# Fitting a nanobody to a bacterial Trm112 family protein

This site on a bacterial Trm112 family protein poses a mixed chemical problem. A helix and nearby loops present hydrophobic side chains among charged groups and polar backbone, so a binder must cover the greasy surface without leaving buried polar atoms unpaired.

Target: MHTKDLFYASLICPITRMPLKLMSQDQVQAINDKINHRAIVTLQKQTVTEIFTNGLTTEDGRYFYRIDDDIPILLPDEAMMES

Starting nanobody: QVQLVESGGGSVQAGGSLRLSCAASGNTFDIHTMGWFRQAPGKEREGVAALSVEIGRTYYADSVKGRFTVSLDNAKNTVYLQMNSLKPEDTALYYCAAMTLKPDPVTGRLRVYFYWGQGTQVTVSA

Here is the predicted structure of the unmutated complex.
């Protein structure tokens, strides 16, 4: 369990209002594999092409938010999803 | 900029209670979540309890659930940790923490910042 997970659980998805949780590295790798196969899109239906190292996801796994340089990107237009 | 000052640490026998306080000052309007971490000698720092300021939802580590209660006095910008049924394993340096969210002025993306107090020692003897 990551040291800050308890605090990250207080963050809320701007789309679904579900709590967010830190993605495991296995989850990140699975999504990065899908990014490499052009299977991940933004809410605006633009293909995501850049892999990431850390992220947050909803309880149901429907939306993903990258963490860039320890900064979670919690904008609806930056939300990632499986296509 | 957020400054955090803890108080209330001390020594107590197992089964006892302590109440920690953490007063926040500075740019407190940006605080999203406040709470407590602890670090015992030779161990990694771990989250203990957290409270979402806007909605008041509380979160606890499994090891303290049912024994510790986090609460907030918004008028005083002060978070508390009520620690009951203390065990020797609770012995640690307890840190207050605040997590803030601020928009990046260039990108508009939210930035998460953590602010830390100096820590207050809690010692639980058998």
């Amino acid at each position: 369990m990551h040291t800050k997970d308890l605090f990250y659980a207080s963050l809320i998805c701007p789309i679904t209002r579900m709590p967010l949780k830190l993605m495991s590295q296995d989850q990140v790798q699975a999504i990065n594999d899908k990014i490499n196969h052009r299977a991940i899109v933004t809410l605006q239906k633009q293909t995501v092409t850049e892999i990431f190292t850390n992220g947050l996801t909803t309880e149901d796994g429907r939306y993903f938010y990258r963490i860039d340089d320890d900064i979670p990107i919690l904008l609806p237009d930056e939300a990632m999803m499986e296509s | 900029q957020v400054q955090l000052v803890e108080s209330g640490g001390g020594s107590v026998q197992a089964g006892g209670s302590l109440r920690l306080s953490c007063a926040a000052s500075g740019n407190t309007f940006d605080i999203h979540t406040m709470g407590w971490f602890r670090q015992a000698p030779g161990k990694e720092r771990e989250g203990v309890a957290a409270l979402s300021v806007e909605i008041g939802r509380t979160y606890y580590a499994d090891s303290v659930k049912g024994r510790f209660t986090v609460s907030l006095d918004n008028a005083k910008n002060t978070v508390y940790l009520q620690m009951n049924s203390l065990k020797p394993e609770d012995t640690a340096l307890y840190y207050c923490a605040a997590m803030t969210l601020k928009p990046d002025p260039v990108t508009g993306r939210l930035r998460v910042y953590f602010y830390w107090g100096q820590g207050t020692q809690v010692t639980v003897s058998a």

Every structure and binding outcome here comes from computation, not measurement. Numbering is sequential along each chain, and residues belong to the binder unless assigned to the target. Each variant is compared with its parent, the best design so far, and its replacements are kept only where stated.

## T to I at position 33, G to M at position 35

How do two larger hydrophobic residues fare in CDR1?

Result: They are predicted to impair binding. In the parent, T33 touches target F7 and hydrogen-bonds to target S10, while G35 grazes target F7. The variant cannot be placed reliably, so the cause is uncertain.

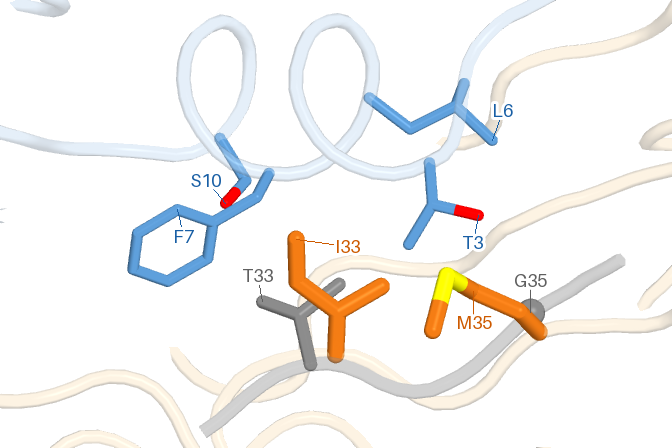
T to I at position 33 and G to M at position 35, old side chains gray and new orange, with target T3, L6, F7 and S10 in blue. Here and below, any dashes link polar atoms that lie close in one sampled model; the text goes by what most predictions agree on, which may be fewer bonds.

## L to Y at position 101, L to P at position 110

What do tyrosine and proline do in CDR3?

Result: The predicted gain is large, and this variant becomes the parent. Y101 keeps leucine's contact with target L11 and reaches target P72 and L74, hydrogen-bonding to both backbones. Position 110 moves from target L74 to I73 and L75. Tyrosine plausibly suits this loop by pairing a ring with a polar tip, though the two replacements share the credit.

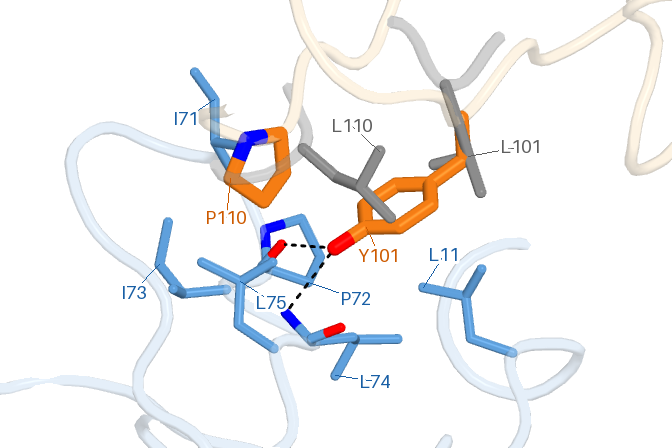
L to Y at position 101 and L to P at position 110, with target L11 and I71 through L75.

## A to G at position 50, Y to K at position 101

What if CDR2 loses a methyl group and CDR3 takes a lysine?

Result: A much weaker binder is expected, with no dependable pose. The parent's A50 meets target L6 and F7, and Y101 grips the target loop. Either replacement could remove useful packing.

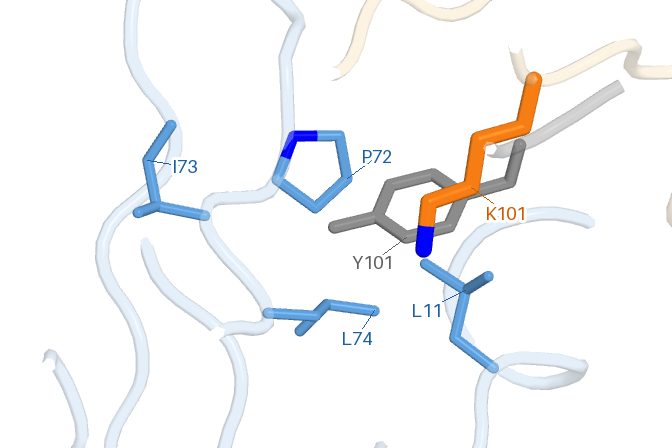
Y to K at position 101, near target L11, P72 and L74.

## A to S at position 50, F to L at position 114

How does the helix receive serine in CDR2 and leucine in CDR3?

Result: The predicted effect is strongly negative. The parent's F114 lies against target K4, F7 and Y8, which leucine may cover less well, but no trustworthy complex emerges and serine may contribute.

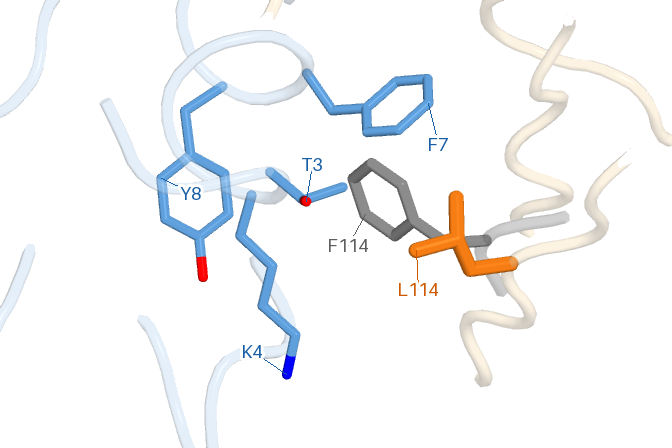
F to L at position 114, beside target K4, F7 and Y8.

## P to V at position 110

What happens when valine alone replaces the CDR3 proline?

Result: A large loss is predicted. V110 touches target L74 instead of I73 and L75, and Y101 loses both backbone hydrogen bonds. Proline's rigid ring probably holds CDR3 in a shape that positions the tyrosine.

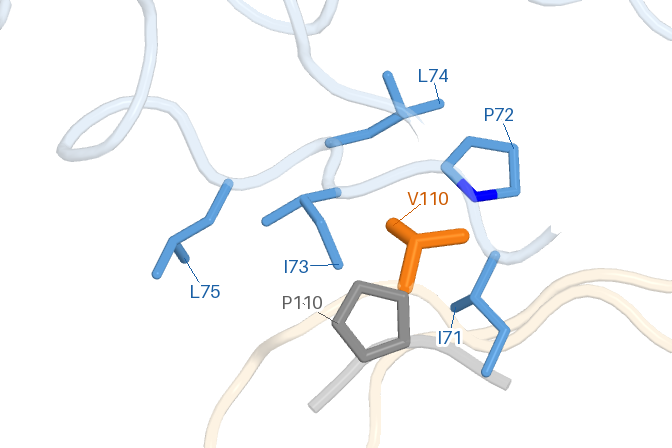
P to V at position 110, with target I71 through L75.

## Y to F at position 101, G to E at position 108

How does CDR3 fare with a hydroxyl removed and an acid added?

Result: The pair is predicted to impair binding greatly. F101 still touches target L11 and L74 but loses target P72 and both hydrogen bonds, suggesting that the hydroxyl matters. G108 brushes target L75, whereas E108 finds no steady partner and may share the blame.

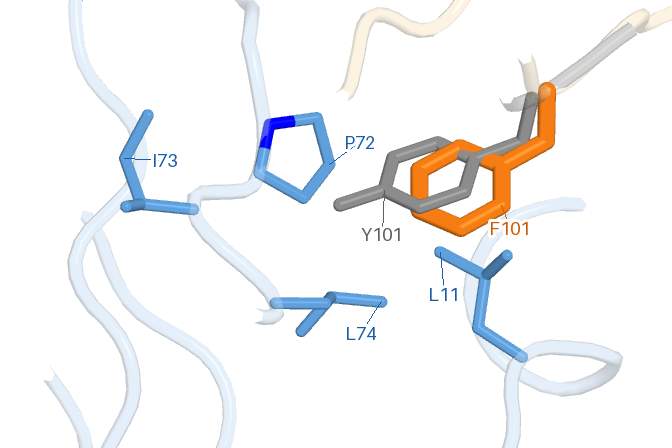
Y to F at position 101, near target L11, P72 and L74.

## G to L at position 35, Y to E at position 59

What comes of leucine in CDR1 and glutamate in CDR2?

Result: This is expected to be a far weaker binder, and its placement is unresolved. The parent's Y59 covers target L6, A9 and S10. A charge may suit that patch poorly, or leucine may crowd target F7.

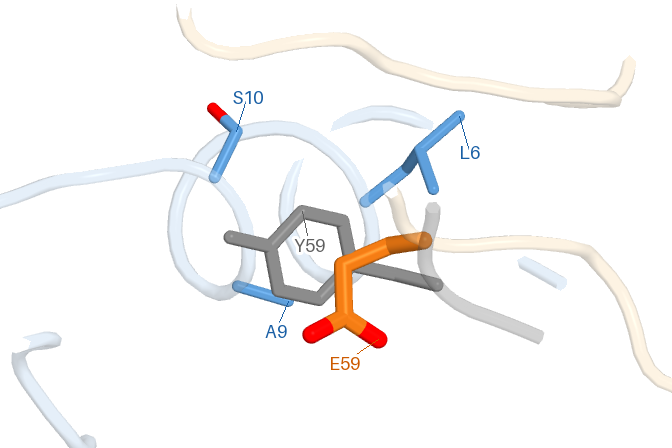
Y to E at position 59, beside target L6, A9 and S10.

## G to M at position 35, A to S at position 50

What if two small residues facing the helix grow?

Result: The predicted effect is negative. The pose shifts, M35 and S50 both touch target L6, and positions 33, 37 and 50 lose target F7. The added bulk may displace that ring.

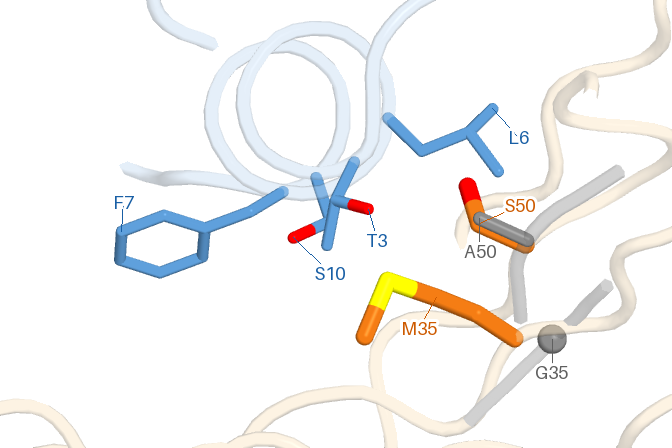
G to M at position 35 and A to S at position 50, with target L6 and F7.

## S to E at position 52, R to Y at position 109

How does changing charges in CDR2 and CDR3 play out?

Result: The predicted loss is large. Y109 rests on target L75 but gives up arginine's salt bridge to target E78. E52 contacts target S10 more fully than serine does, while T33 loses its packing there. The new contacts apparently fail to compensate.

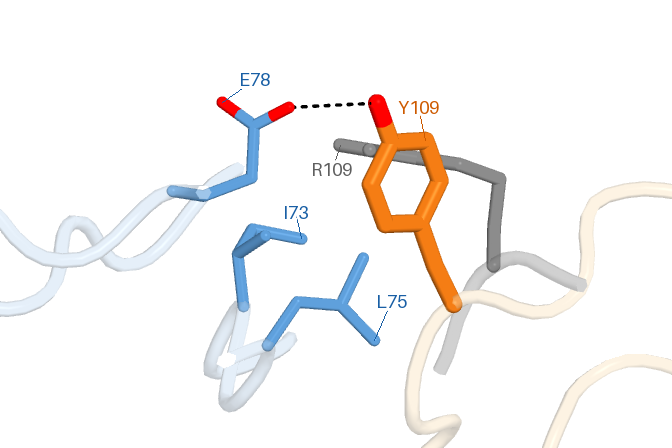
R to Y at position 109, near target I73, L75 and E78.

## A to V at position 50

What does a branched side chain do at this CDR2 position?

Result: Valine is predicted to impair binding. It keeps target L6 but loses target F7, and M99 and F114 lose target Y8. Alanine seems a better size for seating the helix.

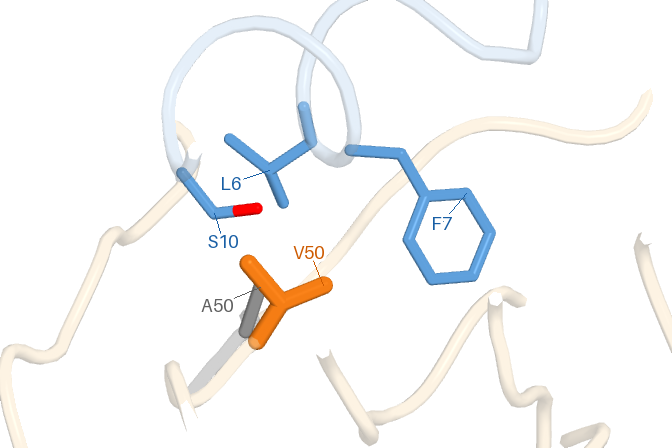
A to V at position 50, with target L6, F7 and S10.

## H to I at position 32

How does isoleucine compare with histidine in CDR1?

Result: A weaker binder is expected. H32 rests against target L11, whereas I32 only skims it. Y101 also loses that leucine, an indirect change that may matter more.

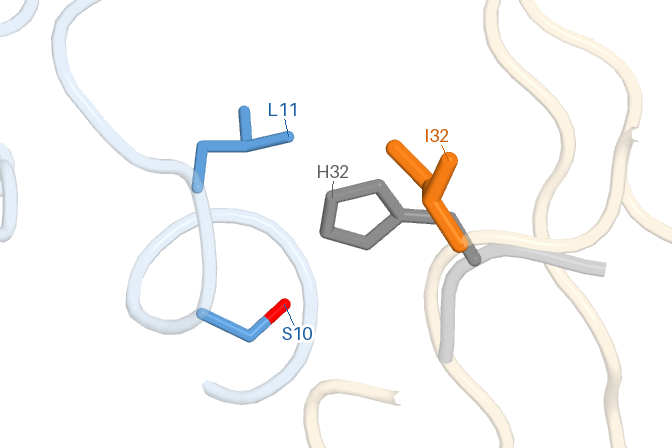
H to I at position 32, beside target S10 and L11.

## S to R at position 52, G to M at position 108

What do long side chains bring to CDR2 and CDR3?

Result: They bring a large predicted loss. The parent's S52 and G108 lightly touch target S10 and L75, respectively. Without a reliable model of the variant, contacts cannot explain the outcome.

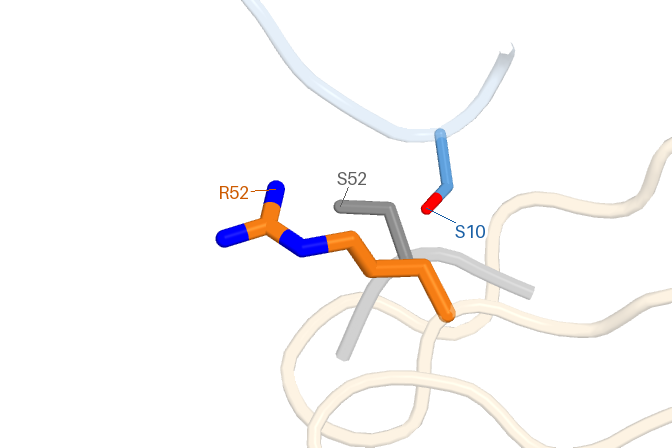
S to R at position 52, near target S10.

## R to Y at position 57, V to I at position 112

What follows from more hydrophobic surface in CDR2 and CDR3?

Result: The predicted effect is negative. Y57 keeps target P19 and adds S10, while I112 keeps target I71 and adds P72. However, T33, A50 and M99 each lose packing against the helix, which may outweigh those additions.

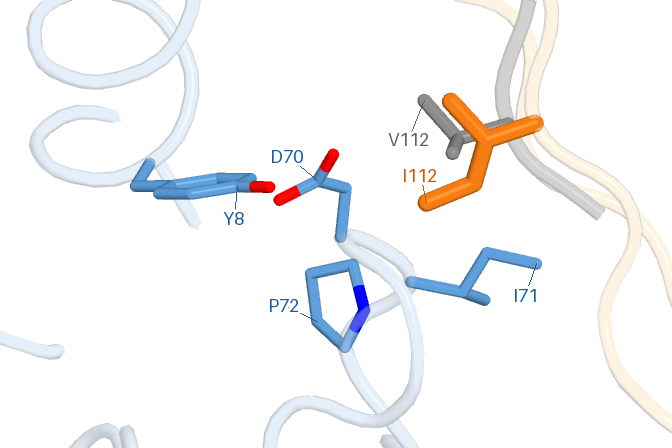
V to I at position 112, with target Y8, I71 and P72.

## R to F at position 57, Y to S at position 101

What if CDR2 acquires a ring while CDR3 sheds one?

Result: Binding is predicted to be much weaker, and no credible pose appears. The parent's R57 touches target P19. Serine is probably too short to bridge target L11, P72 and L74 as tyrosine does, though its effect is not isolated.

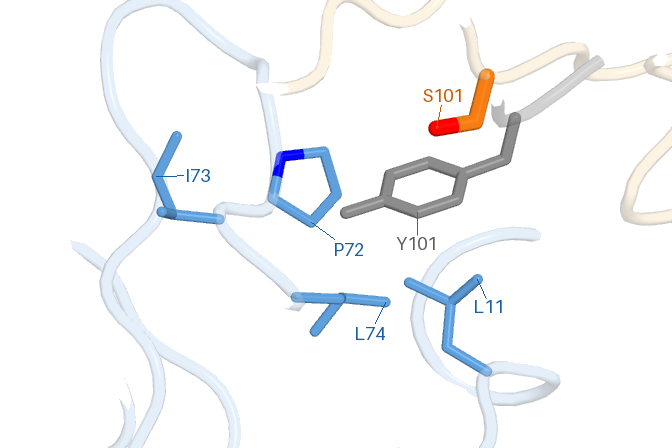
Y to S at position 101, near target L11, P72 and L74.

## S to N at position 52

How does an amide compare with a hydroxyl in CDR2?

Result: Asparagine is predicted to improve binding, giving a new parent. Where serine hardly reaches target S10, N52 hydrogen-bonds to its backbone. The neutral amide appears to supply the needed length.

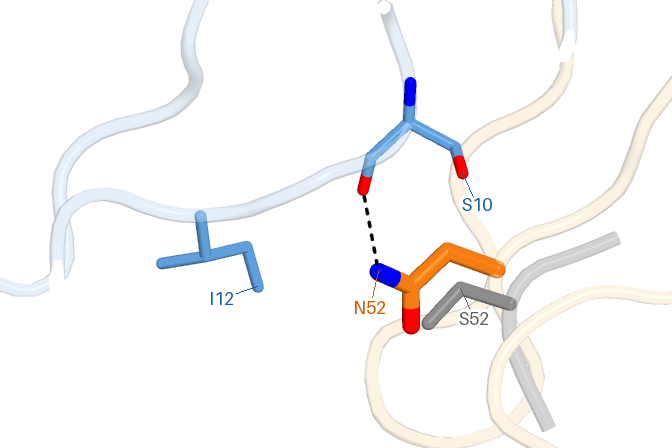
S to N at position 52, beside target S10 and I12.

## Y to F at position 59, F to L at position 114

What does trimming aromatic residues in CDR2 and CDR3 do?

Result: The predicted effect is strongly negative. F59 keeps target A9 and S10 but loses L6. L114 keeps target F7 but loses K4 and Y8. With A50, M99 and Y101 also shedding contacts, the helix seems less well covered.

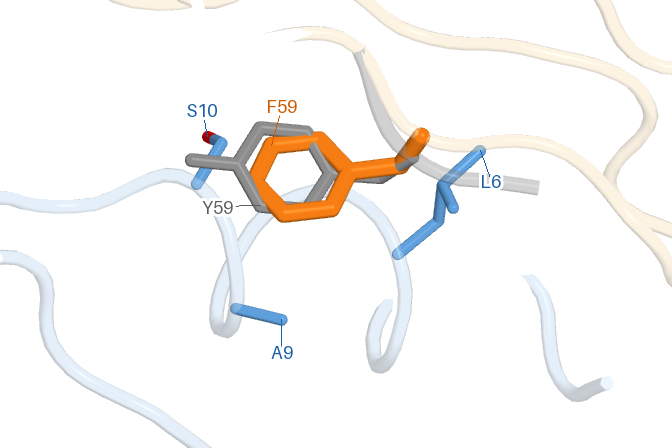
Y to F at position 59, with target L6, A9 and S10.

## H to N at position 32, Y to V at position 59

How do smaller residues fare in CDR1 and CDR2?

Result: A stronger binder is expected, and both replacements are kept. N32 gives up histidine's contact with target L11, while V59 retains target L6, A9 and S10. R57 gains hydrogen bonds to the backbone of target A9 and L20, so the pair may let CDR2 settle closer.

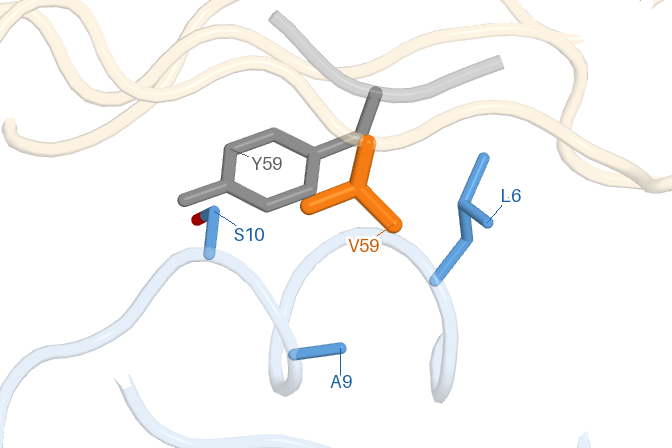
Y to V at position 59, near target L6, A9 and S10.

## What does this target want from a binder?

The best design carries N32, N52, V59, Y101 and P110, and is predicted to bind far more strongly than the starting nanobody.

Final design: QVQLVESGGGSVQAGGSLRLSCAASGNTFDINTMGWFRQAPGKEREGVAALNVEIGRTVYADSVKGRFTVSLDNAKNTVYLQMNSLKPEDTALYYCAAMTYKPDPVTGRPRVYFYWGQGTQVTVSA

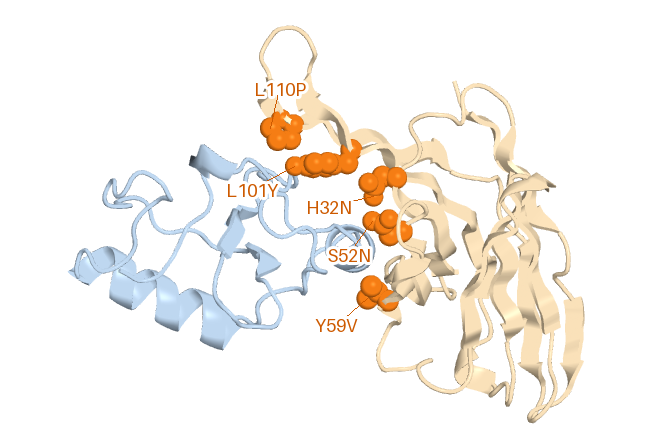
The final complex, with the target pale blue, the binder pale orange and side chains that differ from the start as orange spheres.

At the target loop from P72 to L75, the predictions favor tyrosine at binder position 101 for packing and backbone hydrogen bonds, supported by proline at 110. Around target F7 and Y8, they favor a hydrophobic surface including F37, M99 and F114, with small residues at 35 and 50. In CDR2, N52 and R57 pair with target backbone, and valine suffices at 59 alongside N32. E54 and R109 form salt bridges to target R17 and E78, respectively.

The predictions argue against valine at 50 or 110 and isoleucine at 32. Less certainly, since these replacements come in pairs, they disfavor bulk at 35 or 108, charge at 52 or 59, and giving up Y101 or F114.